Scientist: The target is 2-amino-4-hydroxy-6-hydroxymethyldihydropteridine diphosphokinase from Moraxella cuniculi: MKVQEAVLCLGSNYRAEQGFDVALDKLGRLGSLRLSQVIQGADIEARSSLIYHNVCVHLQLYQDIAHDSLQQQLKQIEKLCGRDEHKKTAEFDYQVALDIDILAVCIKNNWQVNPKRLPFKAHERIGIQQLASFLL

The starting design is a 94-residue minibinder: ERPFFAFERLSPAERQRLVDFFRERFGLTSPREHRRFMVRFQLALQEFLDLVEGDDRDAPFEFEGMSREEFDELLEELERLFGPDFRDRQRFRQ

Folding the sequences together gives this model.
């Protein structure tokens, strides 16, 4: 099954400018992009100073690709951002330089959402409202 | 492709004026450059506002070669163009 379009959520709590810059450059080579506004997250887990930023992306692929191929490319992009700069220390155990989640895909002109991801998280709903409100 | 910057709080005309303002001010030549710039701008805005709220006057800040003071001047100009609540309208928190 070949993906035509996707809605993605990029997230970072560590060097988000660099991670988003790399991600958007690589994703822009795969297709046309529309972006949500960047959403700043509250600290959910602990009293750490790490602030999450998220931006949702609507990707319209120039060439349809298999779902697994899309996932592999997204994983590769994540590794580019985190490979050399992701260091585990007691102080920064939960640093995420870049995380890319697939929120929805369009296959054969039908949009699909993984039921395990429902309900969408608050920041995902904000981004989806801006990019693809019909999914809500 | 035009950069899309989701501004539910700005009209289409206001969005175009903002795009034109940034293109002229920062010499942006392509939709890709504009898209990249807008993400960077939003991150910088959020950082700037956090520093102001925390009264952290010694924290380093830079955006596109601008100091903290120069960035504040940019925001004041945007508020004159788009209204005094511009910085709050361009900030999204969950």
């Amino acid at each position: 099954m070949k993906v035509q379009e996707a809605v993605l959520c990029l997230g970072s709590n560590y060097r988000a400018e660099q991670g988003f810059d790399v991600a958007l450059d690589k994703l822009g080579r795969l297709g046309s992009l529309r972006l949500s506004q960047v959403i700043q997250g509250a600290d959910i887990e602990a009293r750490s100073s790490l602030i999450y930023h998220n931006v949702c992306v609507h990707l319209q692929l120039y060439q349809d690709i298999a779902h697994d191929s899309l996932q592999q490319q997204l994983k590769q992009i994540e590794k580019l951002c985190g490979r050399d700069e992701h260091k585990k220390t007691a102080e920064f155990d939960y640093q995420v330089a870049l995380d890319i989640d697939i929120l929805a895909v369009c296959i054969k002109n039908n949009w699909q959402v993984n039921p395990k991801r429902l309900p969408f998280k608050a920041h995902e709903r904000i981004g989806i409202q801006q990019l693809a409100s019909f999914l809500l | 492709e035009r950069p899309f910057f989701a501004f539910e709080r700005l009209s289409p005309a206001e969005r175009q004026r903002l795009v034109d303002f940034f293109r002229e001010r920062f010499g942006l030549t392509s939709p890709r450059e504009h898209r990249r710039f807008m993400v960077r701008f939003q991150l910088a805005l959020q950082e700037f506002l956090d520093l102001v709220e925390g009264d952290d006057r010694d924290a380093p800040f830079e955006f596109e070669g601008m100091s903290r003071e120069e960035f504040d001047e940019l925001l004041e100009e945007l508020e004159r163009l788009f209204g005094p609540d511009f910085r709050d309208r361009q900030r999204f928190r969950q």

How does it sit?

Colleague: All structures and outcomes here are computed, and none has experimental support. The binder's second helix lies against a target helix, where its R32, R36 and R40 form salt bridges with the target's D25, D21 and E17. Between the charges, binder V39 and L43 cover target F20. The binder's N-terminal loop touches target Q37 and Q130, while its C-terminal tail pairs backbone to backbone with target Q40. Each trial modifies the best design so far, the template.

Scientist: What does R35N+Q90M do?

Colleague: Predicted affinity increases, and both swaps enter the template. In helix 2, N35 keeps the arginine's contact with target L35 but leaves L33. In helix 4, M90 gives up a hydrogen bond to target Q37. Meanwhile, binder R36 gains a salt bridge to target D25, perhaps helped by losing a bulky, like-charged neighbour, though neither swap can be credited alone.

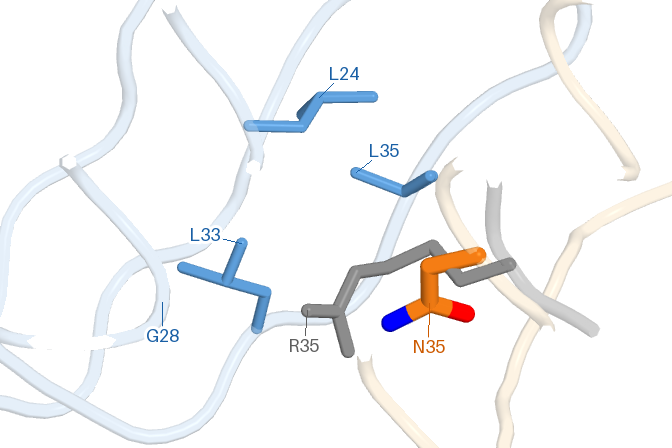
R35N near target L33 and L35, with the old side chain gray, the new one orange and target residues blue. Dashes in these pictures mark polar contacts in a single prediction; the description keeps to bonds found in a majority of the models.

Scientist: And A6I+R32K?

Colleague: The modelled interaction gets much weaker, with no reliable pose. In the template, A6 makes backbone hydrogen bonds to target L35 and Q37, and R32 rests on target G28, near the like-charged R29. A branched isoleucine might crowd that backbone pairing, but the lysine could also contribute.

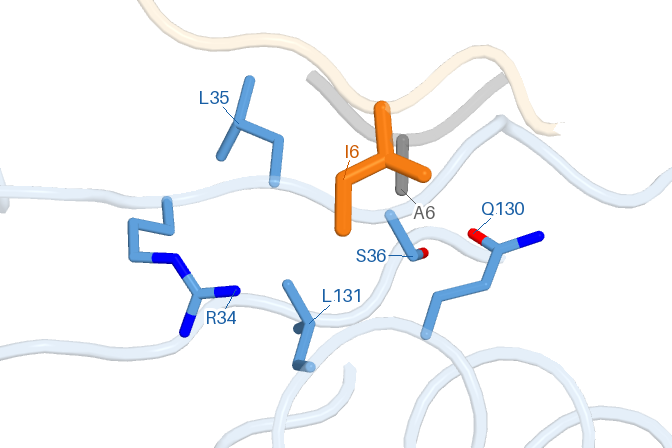
A6I near target L35, S36 and Q130.

Scientist: What about E8F+R93T?

Colleague: That pair is predicted to weaken binding greatly. In the N-terminal loop, E8's backbone hydrogen bond to target Q37 gives way to F8 resting against Q130. In the tail, threonine only grazes target Q40, which the longer arginine lay against. The new aromatic contact apparently cannot offset these losses.

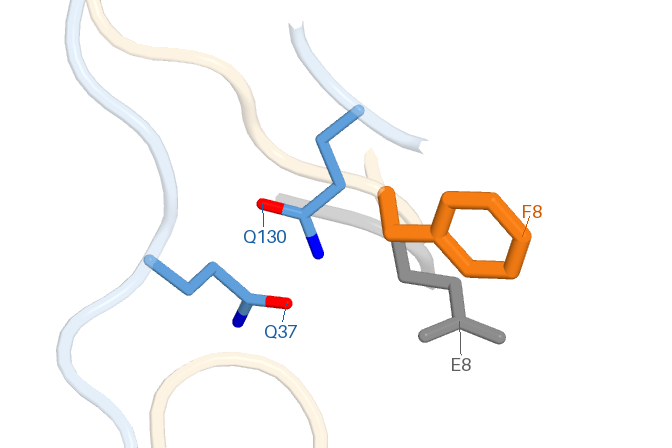
E8F with target Q37 and Q130.

Scientist: How does E1Y+R36K fare?

Colleague: It is far inferior by the score, and its placement is uncertain. E1 hardly reaches target S32, whereas R36 bridges both D21 and D25 on the target. Lysine keeps the charge but lacks arginine's broad guanidinium group, which plausibly matters for engaging two carboxylates.

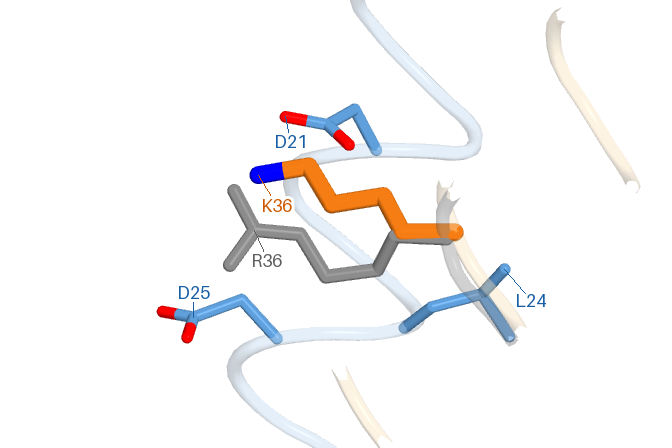
R36K, laid onto the template's pose, with target D21, L24 and D25.

Scientist: What happens with Q46F+F92V?

Colleague: The modelled interaction gets stronger, so this becomes the template. In helix 2, Q46's hydrogen bonds to target H53 and the V38 backbone give way to F46 packing across V38, Q40 and H53. In the tail, the smaller V92 still touches target Q37, I39 and I126 and pairs with the Q40 backbone. Binder D50 loses its bond to Q40. Hydrophobic cover may suit position 46, and valine favors an extended backbone, so either swap could help.

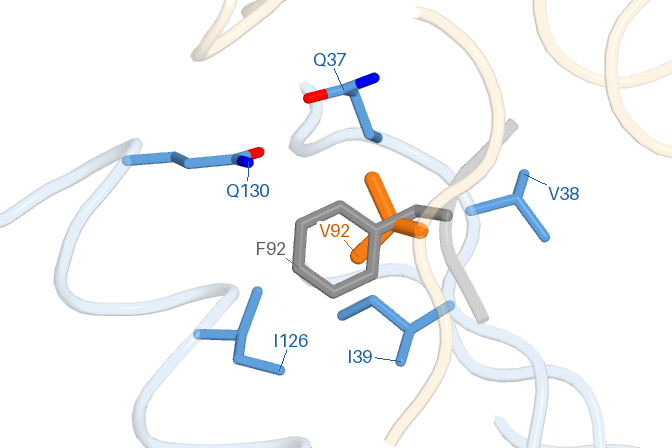
F92V with target Q37, I39 and I126.

Scientist: And R9A+Q42R?

Colleague: Predicted affinity decreases sharply. Position 9 has no lasting target contact before or after. In helix 2, R42 still touches target V38 but loses glutamine's hydrogen bond to its backbone. Binder V92 also loses its Q40 pairing and I126 contact. I suspect the glutamine helps align helix and tail along the target.

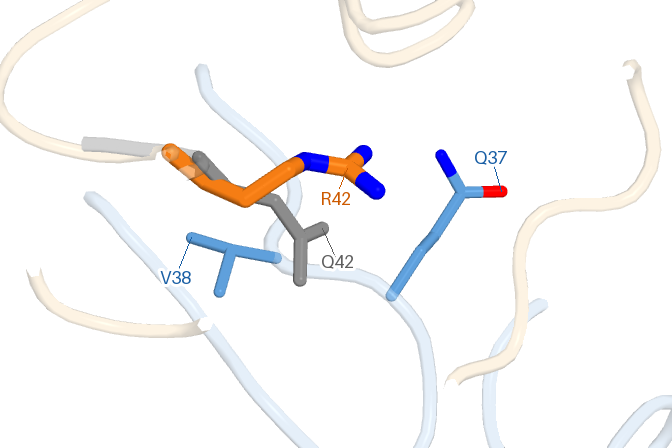
Q42R with target Q37 and V38.

Scientist: What comes of P3A+F46L?

Colleague: Predicted affinity is essentially unchanged, and the template stays. Position 3 remains off the interface. L46 covers target V38 and Q40 but misses H53, while binder D50 recovers its hydrogen bond to Q40. An aromatic ring therefore seems optional at 46 here.

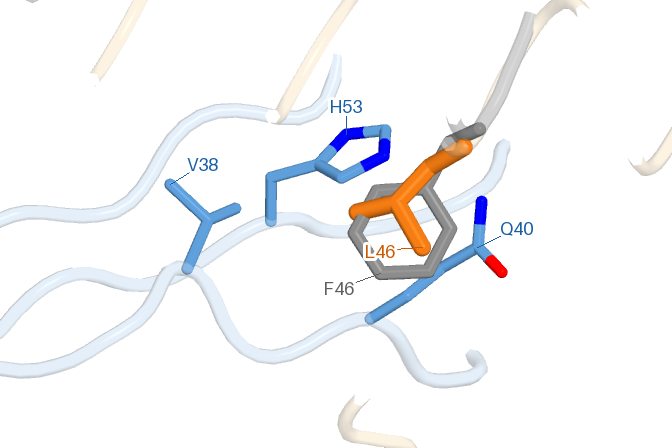
F46L with target V38, Q40 and H53.

Scientist: How about P12Y+R15L?

Colleague: These are predicted to strengthen binding, and both carry forward. Neither original residue in helix 1 holds onto the target. Now Y12 lies against target R34 and L131, and L15 against Q37. The preceding loop trades contacts: F4 and A6 release the target L35 backbone, R9 reaches target I126, and the L10 backbone bonds to target Q37 and Q130. Recruiting helix 1 plausibly explains the gain.

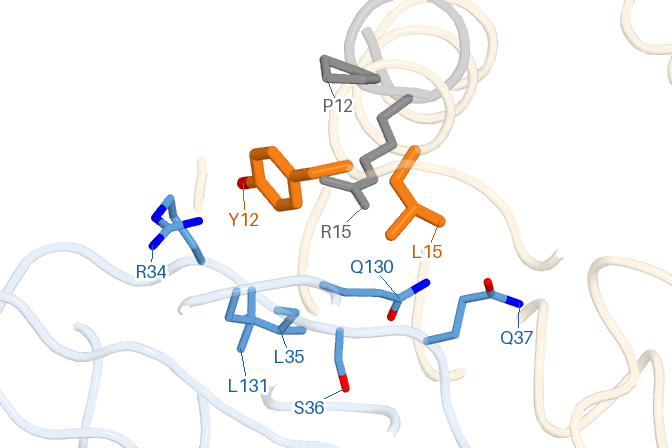
P12Y and R15L with target R34, Q37 and L131, the old binder laid onto the new pose.

Scientist: What does F5K+N35I do?

Colleague: The modelled interaction gets far weaker. Position 5 stays clear of the target. I35 adds target L24 and L33 to asparagine's L35 contact, but binder Y12 loses target L131 and binder R40 loses its bridge to E17. Extra hydrophobic contact in one place may come at a cost elsewhere.

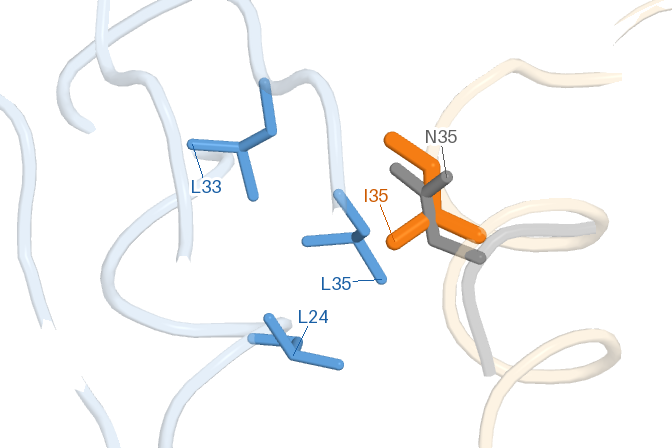
N35I with target L24, L33 and L35.

Scientist: And L10F+L43A?

Colleague: Predicted affinity decreases steeply, leaving no trustworthy pose. In the template, L10 bonds to the target through its backbone, while L43's side chain packs against target A16, E17 and H53. Alanine would probably leave a gap there, though this pair cannot separate the two effects.

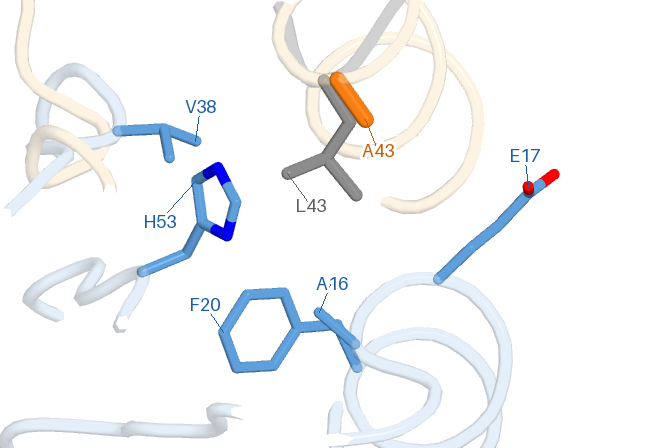
L43A, laid onto the template's pose, with target A16, E17 and H53.

Scientist: What about L10F+S67D?

Colleague: It is about level by the score, so the template stands. Loop position 67 has no stable target contact either way. The pose shifts: F10 loses the bonds to target Q37 and Q130 and binder Y12 disengages, but binder F4 and A6 pair with target L35 again. The loop seems to have two workable arrangements. Tolerance of L10F here points toward L43A as the previous trial's problem.

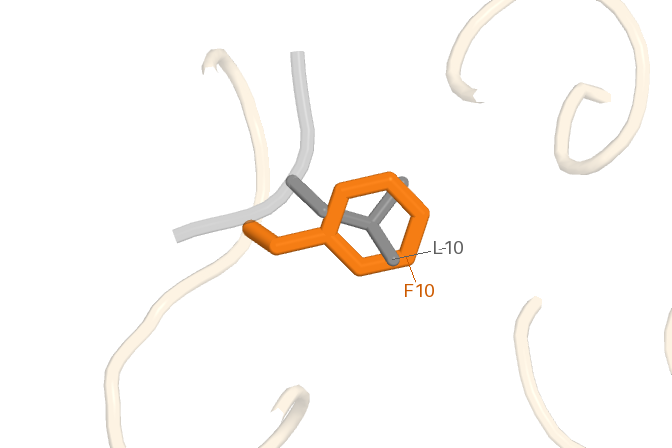
L10F, with the old binder laid onto the new pose.

Scientist: How does F5S+R36Q fare?

Colleague: It is predicted to weaken binding severely, and the pose becomes unreliable. F5 has no persistent target contact, but R36 forms a salt bridge with target D21, which neutral glutamine cannot reproduce. That loss is a plausible cause, although removing F5 could disturb the binder itself.

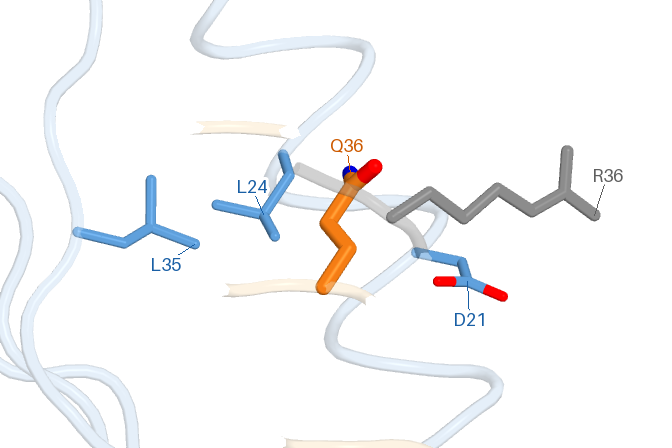
R36Q with target D21, L24 and L35.

Scientist: And R36K+L43S?

Colleague: Predicted affinity decreases drastically, with no dependable placement. The template's R36 bridge to target D21 and L43 packing on target A16, E17 and H53 are both at stake. Lysine has shorter reach, and serine is small and polar, so either could undermine helix 2.

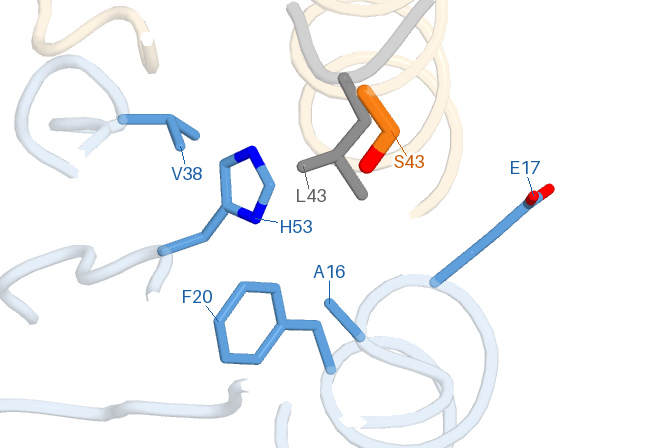
R36K's companion swap L43S, laid onto the template's pose, with target A16, E17 and H53.

Scientist: What happens with Y12E+L43D?

Colleague: The design is far inferior by the score and cannot be placed with confidence. Glutamate removes the ring lying on target R34 and L131. Aspartate replaces L43's hydrophobic contact with a negative charge that would sit near target E17, probably a poor match.

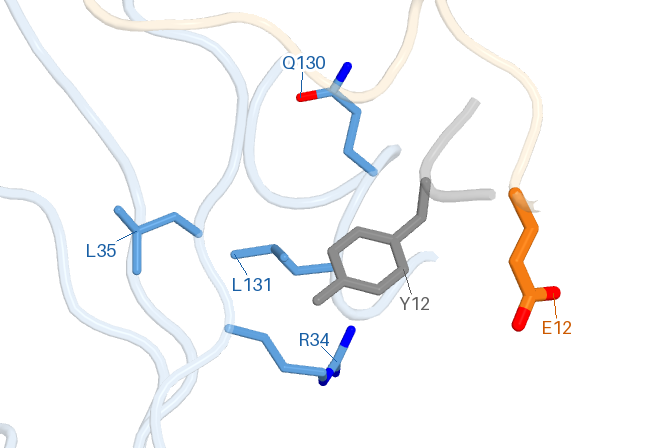
Y12E with target R34 and L131, laid onto the template's pose.

Scientist: What about Y12F+R93K?

Colleague: The modelled interaction gets weaker. The pose shifts, and F12 no longer holds target R34 or L131. Binder R9 and L10 lose their contacts too, although K93 sits closer against target Q40 than arginine does. Tyrosine's hydroxyl may matter, but no hydrogen bond from it is evident, so the contacts leave the cause open.

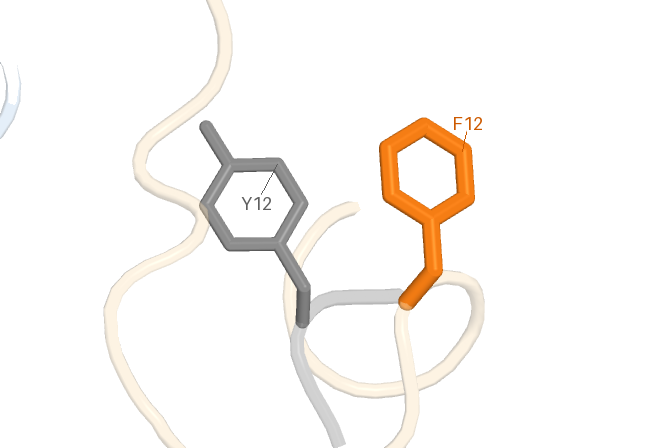
Y12F, with the old binder laid onto the new pose.

Scientist: And L43F+F46L?

Colleague: Predicted affinity decreases. F43 keeps leucine's partners and adds target F20 and V38, but L46 only skims target V38, Q40 and H53, and binder R9 and L10 disengage. Since F46L is tolerated in an earlier template, the larger ring at 43 may be propping the helix away.

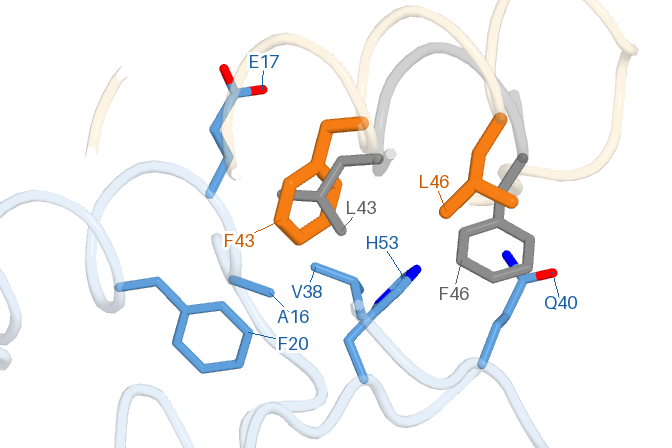
L43F and F46L with target F20, V38, Q40 and H53.

Scientist: What does L15V+R32K do?

Colleague: The pair is predicted to weaken binding. The shorter V15 loses target Q37. K32 abandons arginine's salt bridge with target D25 and bonds to the G28 backbone instead. The N-terminal loop returns to target L35, releasing I126 and Q130. Either swap could account for the decline.

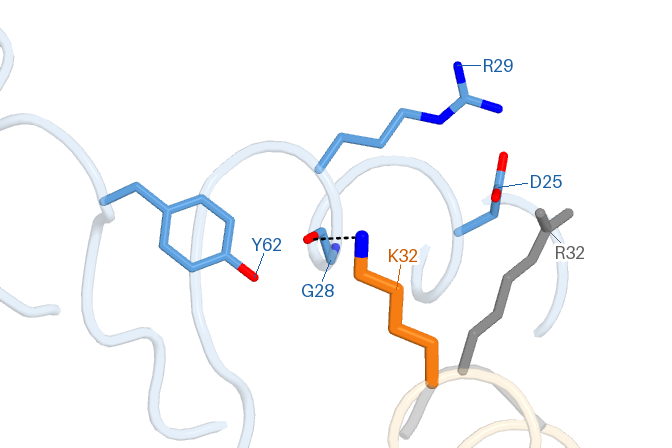
R32K with target D25, G28 and R29.

Scientist: Which design is best overall?

Colleague: The template carrying R35N+Q90M, Q46F+F92V and P12Y+R15L. It is far superior to the start by the score, with a confidently predicted interface.

Its sequence is: ERPFFAFERLSYAELQRLVDFFRERFGLTSPREHNRFMVRFQLALFEFLDLVEGDDRDAPFEFEGMSREEFDELLEELERLFGPDFRDRMRVRQ

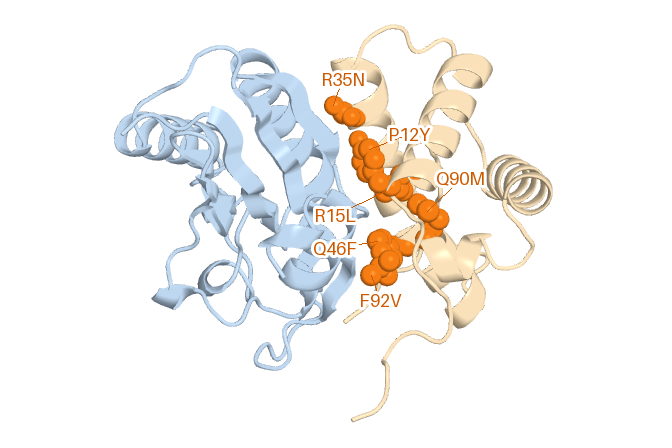
The final complex, with the target pale blue, the binder pale orange and side chains that differ from the start as orange spheres.

Scientist: So what does this target want from a binder?

Colleague: The predictions favor a helix with arginines at 32, 36 and 40 facing target D25, D21 and E17. Beside them, they favor valine at 39 over target F20 and L24, leucine at 43, glutamine at 42 bonding to the V38 backbone, and phenylalanine at 46, where leucine can also serve. A compact asparagine suits 35. On the flanks, they favor tyrosine at 12 against target R34 and L131, leucine at 15 against Q37, and a tail in which V92 and Q94 pair with the Q40 backbone.

They disfavor designs that replace R32 or R36, even with lysine, lose Q42 or Y12, or make position 43 smaller, polar or bulkier. Because swaps come in pairs, these individual preferences remain inferences. Added hydrophobic contact seems worthwhile only when the salt bridges and backbone pairing survive it.